An arginine on a helix, beside a patch of isoleucines, distinguished the binding site on this target, a bacterial HicA-family toxin from a toxin-antitoxin system. The binder was an antibody Fv. All structures and binding effects were computed rather than measured, and may be mistaken.

Target sequence: MAQIDKLIRKAIENPKNVRFSELCKLCEYSGMVLRQGDGSHKVYTRKEPPAFSLSLQEKDGMAKAYQVRQLINKLIELELIR

Starting design: VH: QVQLQESGPGLVKPSETLSLTCTVSGGSVDEDWVQWGWIRQPPGKGLEWIGSIDVDRITYYNPSLKSRVTISVDTSKNQFSLKMNSMTAADTAVYYCARQKTIIIRGGLIMLLYYFDYWGQGTLVTVSS VL: QSALTQPPSVSGAPGQRVAISCTGSSANIGPRNYVHWYQQLPRTAPKLLIYGSSYRPSGVPDRFSGSQSGTSASLVITGLQPEDEADYFCQSYDSSTKSSVFGTGTKVTVL

A model of the two together, with the target as the first chain:
Amino acid sequence: MAQIDKLIRKAIENPKNVRFSELCKLCEYSGMVLRQGDGSHKVYTRKEPPAFSLSLQEKDGMAKAYQVRQLINKLIELELIR
Amino acid sequence: QVQLQESGPGLVKPSETLSLTCTVSGGSVDEDWVQWGWIRQPPGKGLEWIGSIDVDRITYYNPSLKSRVTISVDTSKNQFSLKMNSMTAADTAVYYCARQKTIIIRGGLIMLLYYFDYWGQGTLVTVSS
Amino acid sequence: QSALTQPPSVSGAPGQRVAISCTGSSANIGPRNYVHWYQQLPRTAPKLLIYGSSYRPSGVPDRFSGSQSGTSASLVITGLQPEDEADYFCQSYDSSTKSSVFGTGTKVTVL
């Protein structure tokens, strides 16, 4: 879908300019589910093998760049996005 | 254009620690989707990857060398460094620093490539008693 | 140890075609494990020649081409020239060990 592809491209091209809500959408579109957390601190989990979790933290409405990189690296490493 | 320059001693005594520094110009050690790597080449032999470090300071090491290698970054000097403990004659080699591109987008595809696009000139390190 | 395997040497006359093989395993060469090629002229640093198995960086002549099939890759030089006499190394990335792996190297001799 073009929407998810656009978001992935944005996250790769400029990890520092990704909103927290956009990072959460990336997790959801990638088949991860919110396991726990409040508005500024959320834990997303992929239930299907290979399983993994990411703990995400908001800063001033923005995702932390290193967490954007963590998600992107993990998704590509595990062949979950193309 | 990104340029890399190795510096450090050319002679190291057996059992001592090698310390090399790579100065980056025309780019930043904090660039996204790159790693900064060290590769060595013993005289007349092939290339061996030692290790790399990314913008988040996560290090990746050749398993055969991991126990004695440390790679670090000094952002204020735009440099990255190699320390290798317990040097022996088998460690005599030309040591290169290099930039490694990790991810690109090409034709709508996300590609994990991990290729070394810029290299330093290399510095010979001799381990001799 | 887990080096990619290359022939130690290949040779050709000026104008001829030479090919260099690079053989790995399913852990380090495959559909998402691309192969890169470097040229090392005598007493110089390696220089990127091919990346992503088949792409040429700006400034690399089109007589250099790369391909990949199965767990192997190939670098082809057509129209061989005297300045192509160098060592050539392939390289890939093993995602399971997070390690860069170089080939054993091939010396190209121009006759």
């Amino acid at each position: 879908m073009a929407q998810i592809d656009k978001l992935i491209r944005k996250a790769i091209e400029n990890p520092k300019n990704v909103r927290f809500s956009e990072l959460c959408k990336l997790c959801e579109y990638s088949g991860m589910v919110l396991r726990q957390g409040d508005g500024s601190h959320k834990v997303y989990t992929r239930k299907e093998p290979p399983a993994f979790s990411l703990s995400l933290q908001e800063k001033d409405g923005m995702a932390k760049a290193y967490q954007v990189r963590q998600l992107i690296n993990k998704l590509i490493e595990l062949e979950l996005i193309r | 254009q990104v340029q890399l320059q190795e510096s450090g001693p050319g002679l190291v005594k057996p059992s001592e620690t090698l310390s090399l520094t790579c100065t980056v110009s025309g780019g930043s050690v904090d660039e996204d989707w790159v790693q900064w790597g060290w590769i060595r080449q013993p005289p007349g032999k092939g290339l061996e990857w030692i290790g790399s470090i990314d913008v988040d300071r996560i290090t990746y090491y050749n398993p055969s060398l991991k126990s004695r290698v440390t790679i670090s970054v000094d952002t204020s000097k735009n440099q990255f460094s190699l320390k290798m403990n317990s040097m022996t004659a088998a460690d005599t080699a030309v040591y290169y620093c290099a930039r490694q591109k990790t991810i690109i987008i090409r034709g709508g595809l996300i590609m994990l490539l991990y290729y070394f696009d810029y290299w330093g000139q290399g510095t010979l390190v001799t381990v001799s008693s | 140890q887990s080096a990619l395997t290359q022939p130690p040497s290949v040779s050709g006359a000026p104008g001829q075609r030479v090919a260099i093989s690079c053989t790995g395993s399913s852990a380090n060469i495959g559909p998402r494990n691309y192969v890169h090629w470097y040229q090392q002229l005598p007493r110089t640093a390696p220089k990127l020649l091919i990346y992503g198995s088949s792409y040429r960086p700006s400034g690399v002549p089109d007589r250099f081409s790369g391909s990949q099939s199965g767990t192997s890759a190939s670098l082809v030089i057509t129209g061989l020239q005297p300045e192509d006499e160098a060592d050539y190394f392939c390289q890939s990335y093993d995602s399971s060990t997070k390690s860069s792996v170089f080939g054993t190297g091939t010396k190209v001799t121009v006759l």

Numbering ran sequentially along each chain, with binder residues marked VH or VL. In the starting model, target Arg69 formed salt bridges with VH Asp32 and Asp56 and lay against VH Trp33 and Val55. The tryptophan also hydrogen-bonded to the backbone of target Ile12. From CDR-H3, VH Ile105 and Ile110 covered target Ile12, while VH Ile103 and Leu112 covered target Ile76.

In round 1, after VH Asp32 to Lys and Ile110 to Val, the binder was predicted to hold the target far more loosely than the starting design, which remained the incumbent. No reliable complex emerged. A positive charge facing target Arg69 was a plausible cause, although the smaller valine could also have weakened packing on target Ile12.

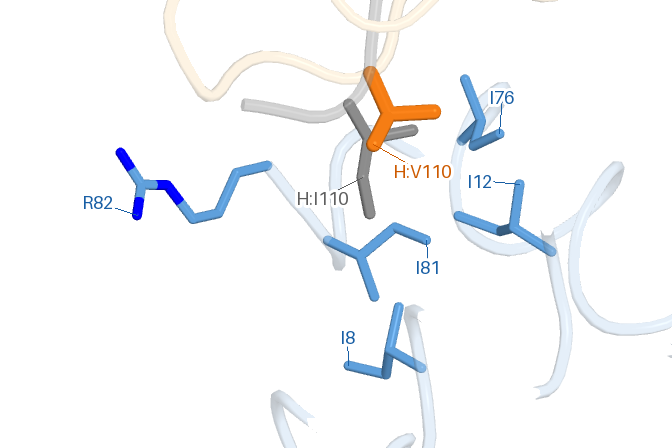
VH Ile110 to Val near target Ile12, Ile76 and Arg82, with the old side chain gray, the new one orange and target residues blue. Throughout, dashed lines are the polar contacts of just the one model drawn; a bond that most other predictions lack is treated as absent in the text.

Computationally, the round 2 binder, carrying VH Ile103 to Met, Ile110 to Phe and Leu112 to Tyr, bound very unfavorably compared with the incumbent. Its position on the target was uncertain. All three original residues had rested on target isoleucines, where longer or aromatic replacements may not have fitted.

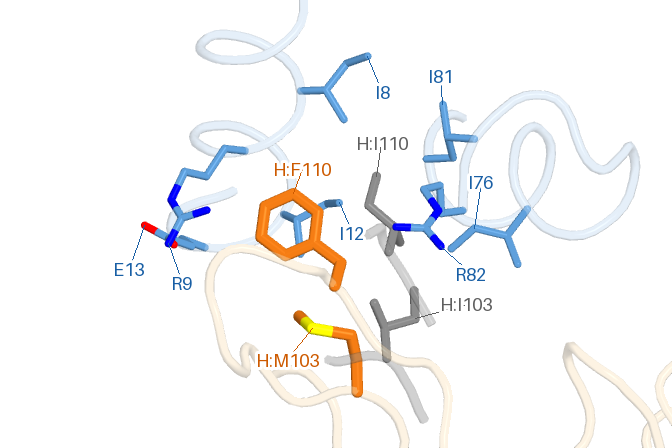
VH Ile110 to Phe and Ile103 to Met, with target Ile12, Ile76 and Arg82.

The round 3 substitution, VH Val55 to Ile in CDR-H2, was expected to leave the binder better able to bind, and was carried forward. Both residues lay against target Arg69. The extra carbon perhaps covered the arginine's aliphatic stem more fully.

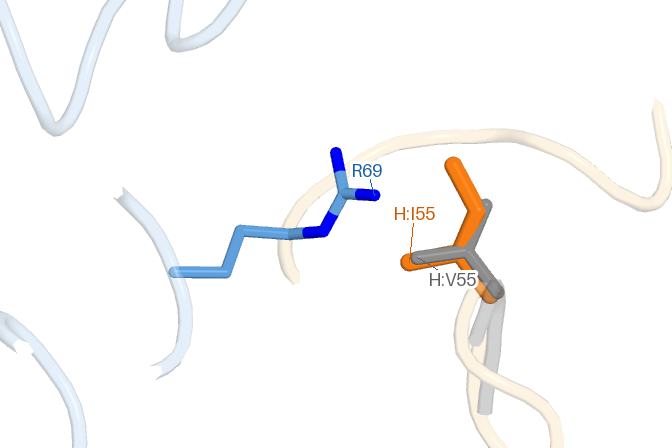
VH Val55 to Ile beside target Arg69.

In round 4, the predicted effect of VH Asp32 to Glu and Leu112 to Arg on binding was positive, and both were retained. Glutamate preserved the contact with target Pro15 and the salt bridge to Arg69. The new arginine still touched target Ile76 and also reached Glu77, which lost its salt bridge to VL Lys98. VH Ile110 added packing against target Ile76 and Arg82. A longer acid may have reached its partner more easily, or arginine may have suited the patch's acidic border; neither was tested alone.

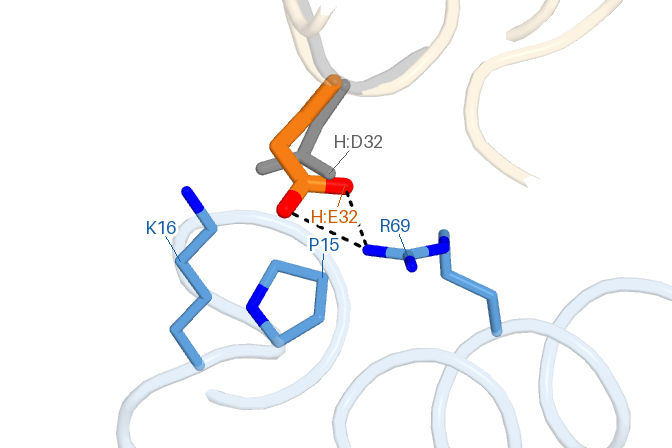
VH Asp32 to Glu, with target Pro15, Lys16 and Arg69.

After VH Gln35 to Asn in round 5, the modelled binder held on about as tightly as the incumbent, which stayed in place. Neither residue at this CDR-H1 position touched the target consistently. Elsewhere, VH Arg112 gained a hydrogen bond to the backbone of target Asn73, and VL Arg32 a salt bridge to target Glu79, without evident benefit.

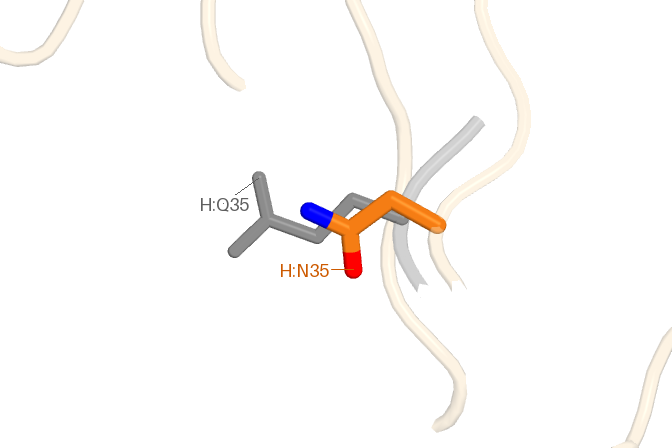
VH Gln35 to Asn, with no target residue near enough to be drawn.

Round 6 combined VH Gln35 to Asn, Ile103 to Leu and Leu109 to Arg. This binder was computed to bind more favorably than the incumbent and replaced it. VH Leu103 spanned target Ile12 and Ile76, whereas isoleucine had reached only Ile76. VH Arg109, like the leucine before it, merely grazed the target. VH Arg112 hydrogen-bonded to target Asn73 and VL Arg32 paired with target Glu79, while VH Trp33 lost contact with target Pro15. Better filling of the hydrophobic patch was a reasonable explanation, but the leucine's contribution was not isolated.

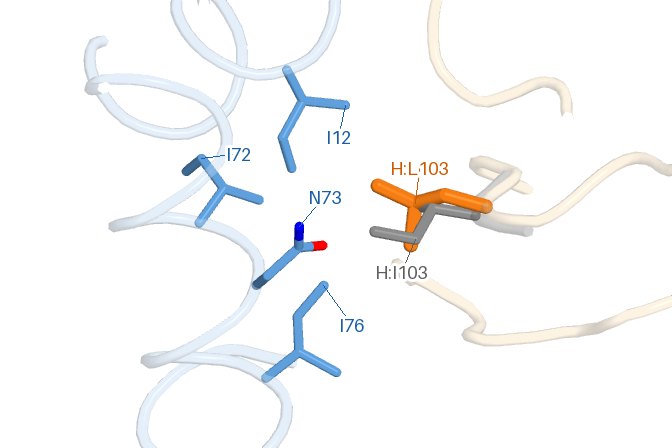
VH Ile103 to Leu among target Ile12, Ile72, Asn73 and Ile76.

In round 7, VH Glu32 to Ile, Trp33 to His and Ile105 to Tyr were predicted to leave the binder far less able to bind, and were discarded. The complex could not be modelled with confidence. Possible causes included removing an acid from target Arg69, shrinking the ring that had spanned target Ile12, Arg69 and Ile72, and crowding target Arg9 with tyrosine.

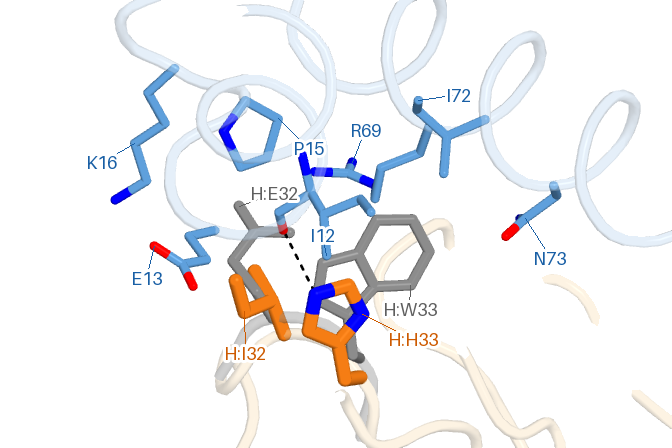
VH Trp33 to His and Glu32 to Ile, with target Ile12, Pro15, Arg69 and Ile72.

The computed effect of VH Arg109 to Lys in round 8 was neutral, so arginine stayed. It had brushed target Arg82, and lysine brushed target Arg9 instead, consistent with a peripheral position that accepted either basic residue.

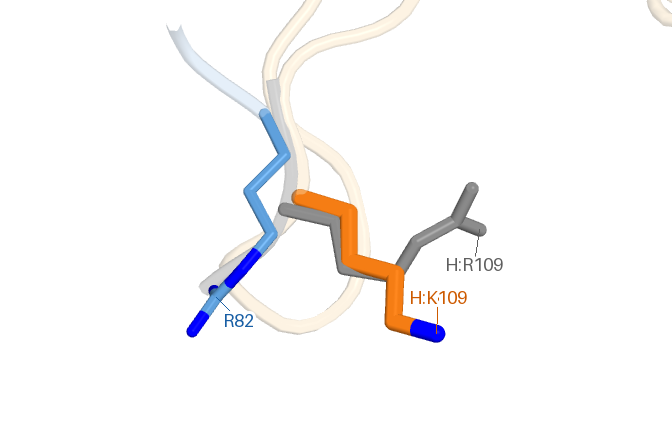
VH Arg109 to Lys near target Arg82.

After VH Glu32 to Asp and Ile55 to Leu in round 9, the binder was expected to grip more loosely than the incumbent, and neither change was kept. Aspartate retained the salt bridge to target Arg69 and added one to Lys16. Leucine still lay against target Arg69, and VH Ile105 gained contact with target Glu13. These contacts did not explain the decline.

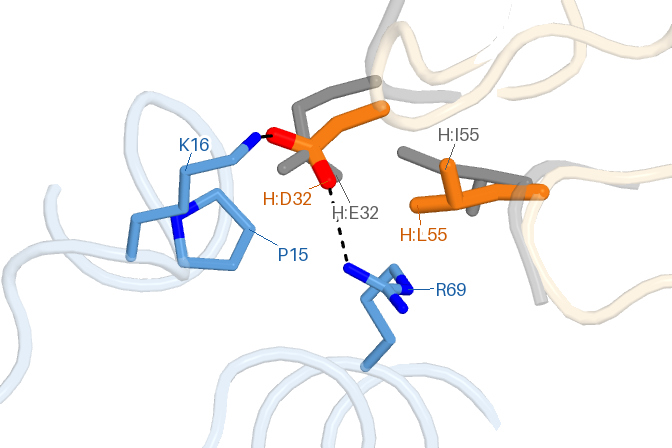
VH Glu32 to Asp and Ile55 to Leu, with target Pro15, Lys16 and Arg69.

Computationally, the round 10 binder, carrying VH Glu32 to Leu, bound much less favorably than the incumbent and was set aside. Leucine maintained packing on target Pro15 but could not form the salt bridge to Arg69. As a single substitution, it gave the clearest evidence that this CDR-H1 position depended on negative charge.

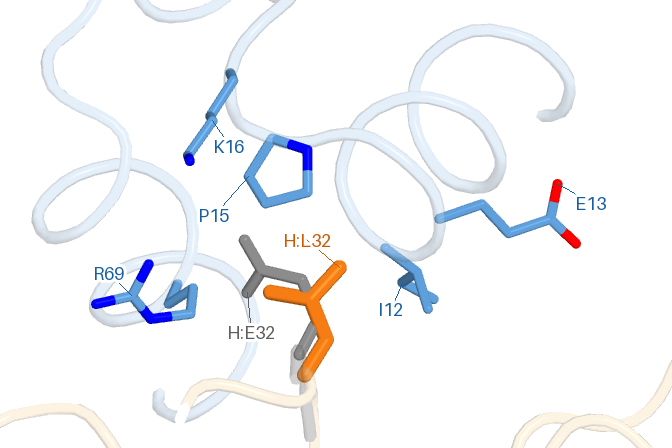
VH Glu32 to Leu near target Pro15, Lys16 and Arg69.

In round 11, VH Gly108 to Asn, VH Arg109 to Thr and VL Arg32 to Ile were predicted to leave the binder less able to bind, and were dropped. Both VH positions stayed at the fringe of the interface. VL Ile32 still touched target Glu79 but lacked the arginine's salt bridge to it and hydrogen bond to the backbone of target Ile76. Those losses may have outweighed new contacts, including a hydrogen bond from the VH Gly107 backbone to target Arg9.

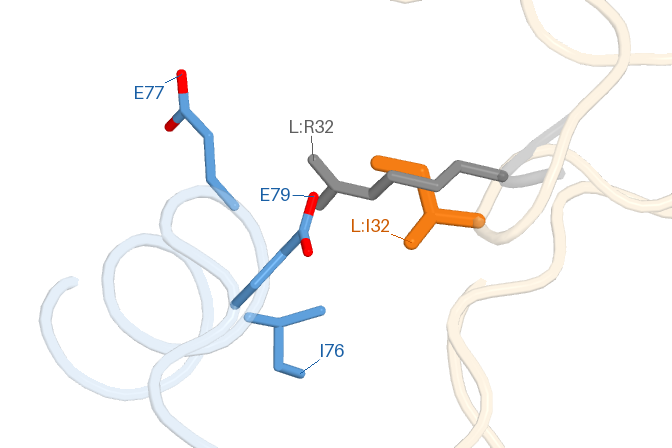
VL Arg32 to Ile, with target Ile76, Glu77 and Glu79.

The modelled effect of VH Gly108 to Leu and Arg112 to Asn in round 12 was negative, and the incumbent stood. Leucine only skimmed target Met1 and Arg9, while VH Ile105 lost its packing on that arginine. Asparagine kept contact with target Ile76 but made no hydrogen bond to Asn73, perhaps being too short. Either loss could have mattered.

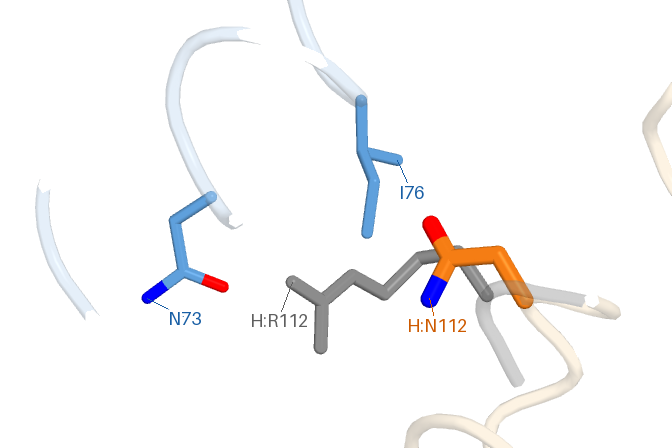
VH Arg112 to Asn beside target Asn73 and Ile76.

After VH Ile110 to Tyr and Arg112 to Lys in round 13, the predicted hold was looser than the incumbent's, and the pair was rejected. Lysine reproduced the arginine's contacts with target Asn73 and Ile76. Tyrosine still packed against target Ile12 and Arg82, but the backbone-to-backbone hydrogen bond with Arg82 disappeared, as did the contact between VH Ile105 and target Arg9. The bulky ring may have displaced the loop.

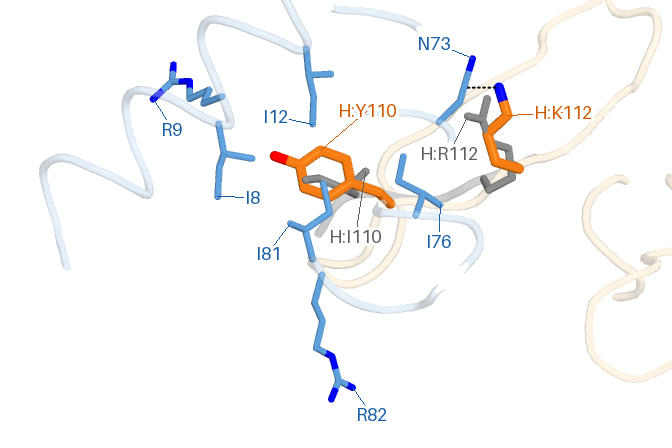
VH Ile110 to Tyr and Arg112 to Lys, with target Ile12, Asn73, Ile76 and Arg82.

The round 14 binder, carrying VH Glu32 to Tyr and Arg112 to Gln, was computed to bind far less favorably than the incumbent and was not retained. Glutamine preserved the contacts with target Asn73 and Ile76, though not the positive charge. Tyrosine lay against target Pro15 and Arg69 without a salt bridge, again suggesting that packing could not replace the acid.

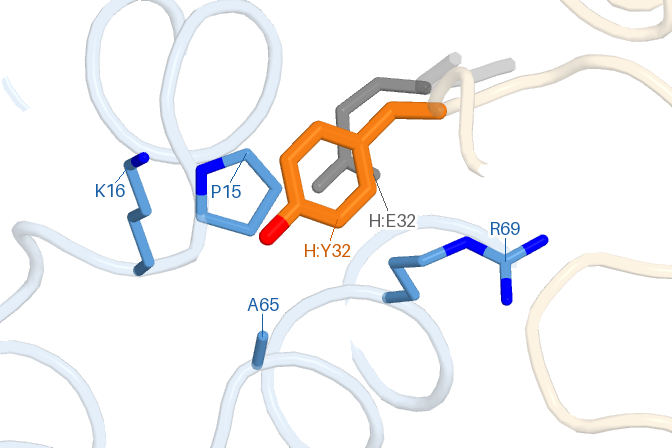
VH Glu32 to Tyr among target Pro15, Lys16, Ala65 and Arg69.

In round 15, VH Trp33 to Leu, VH Asp56 to Tyr and VL Arg32 to Pro were expected to leave the binder much less able to bind, and none was adopted. No dependable binding geometry was found. The replacements could not supply the tryptophan's hydrogen bond or the salt bridges to target Arg69 and Glu79, but their separate costs remained unknown.

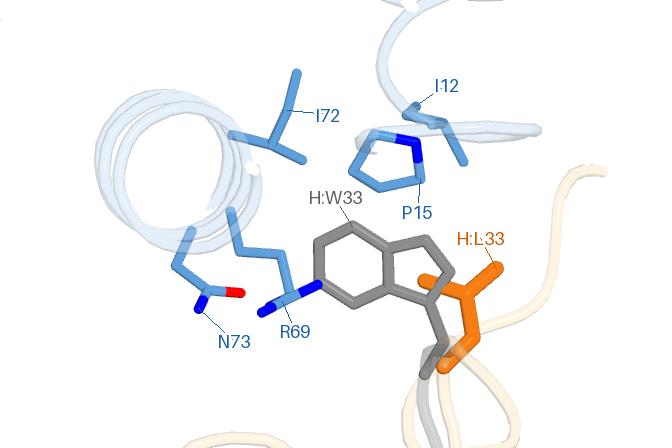
VH Trp33 to Leu, superposed on the earlier design's pose, with target Ile12, Arg69 and Ile72.

The predicted effect of VH Ile55 to Phe and Arg112 to Tyr in round 16 was strongly negative, leaving the incumbent unchanged. The variant could not be placed reliably. Rigid rings may have fitted poorly where isoleucine had met target Arg69 and a flexible arginine had met target Asn73 and Ile76.

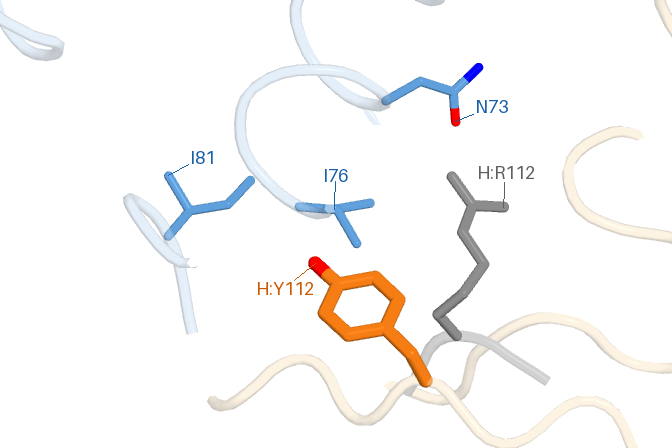
VH Arg112 to Tyr near target Asn73, Ile76 and Ile81.

The best design overall came from round 6. It carried VH Asp32 to Glu, Gln35 to Asn, Val55 to Ile, Ile103 to Leu, Leu109 to Arg and Leu112 to Arg. Its interface was modelled confidently, and it was predicted to bind far better than the starting design.

Final design: VH: QVQLQESGPGLVKPSETLSLTCTVSGGSVDEEWVNWGWIRQPPGKGLEWIGSIDIDRITYYNPSLKSRVTISVDTSKNQFSLKMNSMTAADTAVYYCARQKTLIIRGGRIMRLYYFDYWGQGTLVTVSS VL: QSALTQPPSVSGAPGQRVAISCTGSSANIGPRNYVHWYQQLPRTAPKLLIYGSSYRPSGVPDRFSGSQSGTSASLVITGLQPEDEADYFCQSYDSSTKSSVFGTGTKVTVL

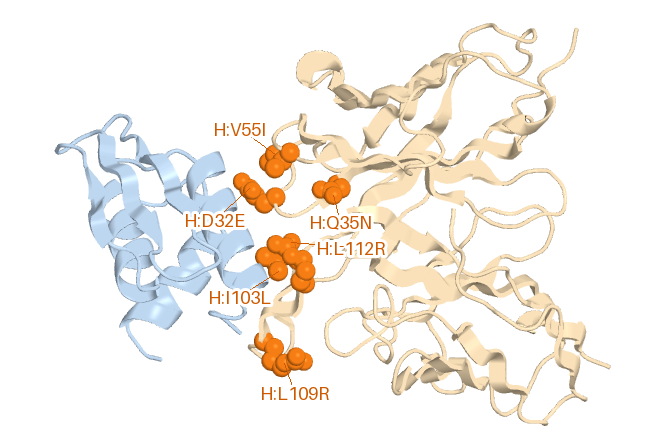
The final complex, with the target pale blue, the binder pale orange and side chains differing from the start as orange spheres.

Taken together, the predictions favored enclosing target Arg69 with acids at VH 32 and 56, tryptophan at VH 33 and isoleucine at VH 55. Single substitutions supported only the acid at 32 and the isoleucine at 55; the other preferences rested on contacts and combined changes. Over target Ile12 and Ile76, the models favored aliphatic VH Leu103, Ile105 and Ile110, with the backbone hydrogen bond to target Arg82 intact. At the polar border, they favored arginines at VH 112 and VL 32, reaching target Asn73 and Glu79 respectively. They disfavored designs that removed the acid at VH 32, replaced VH Trp33, or placed aromatic rings at VH 55, 105, 110 or 112.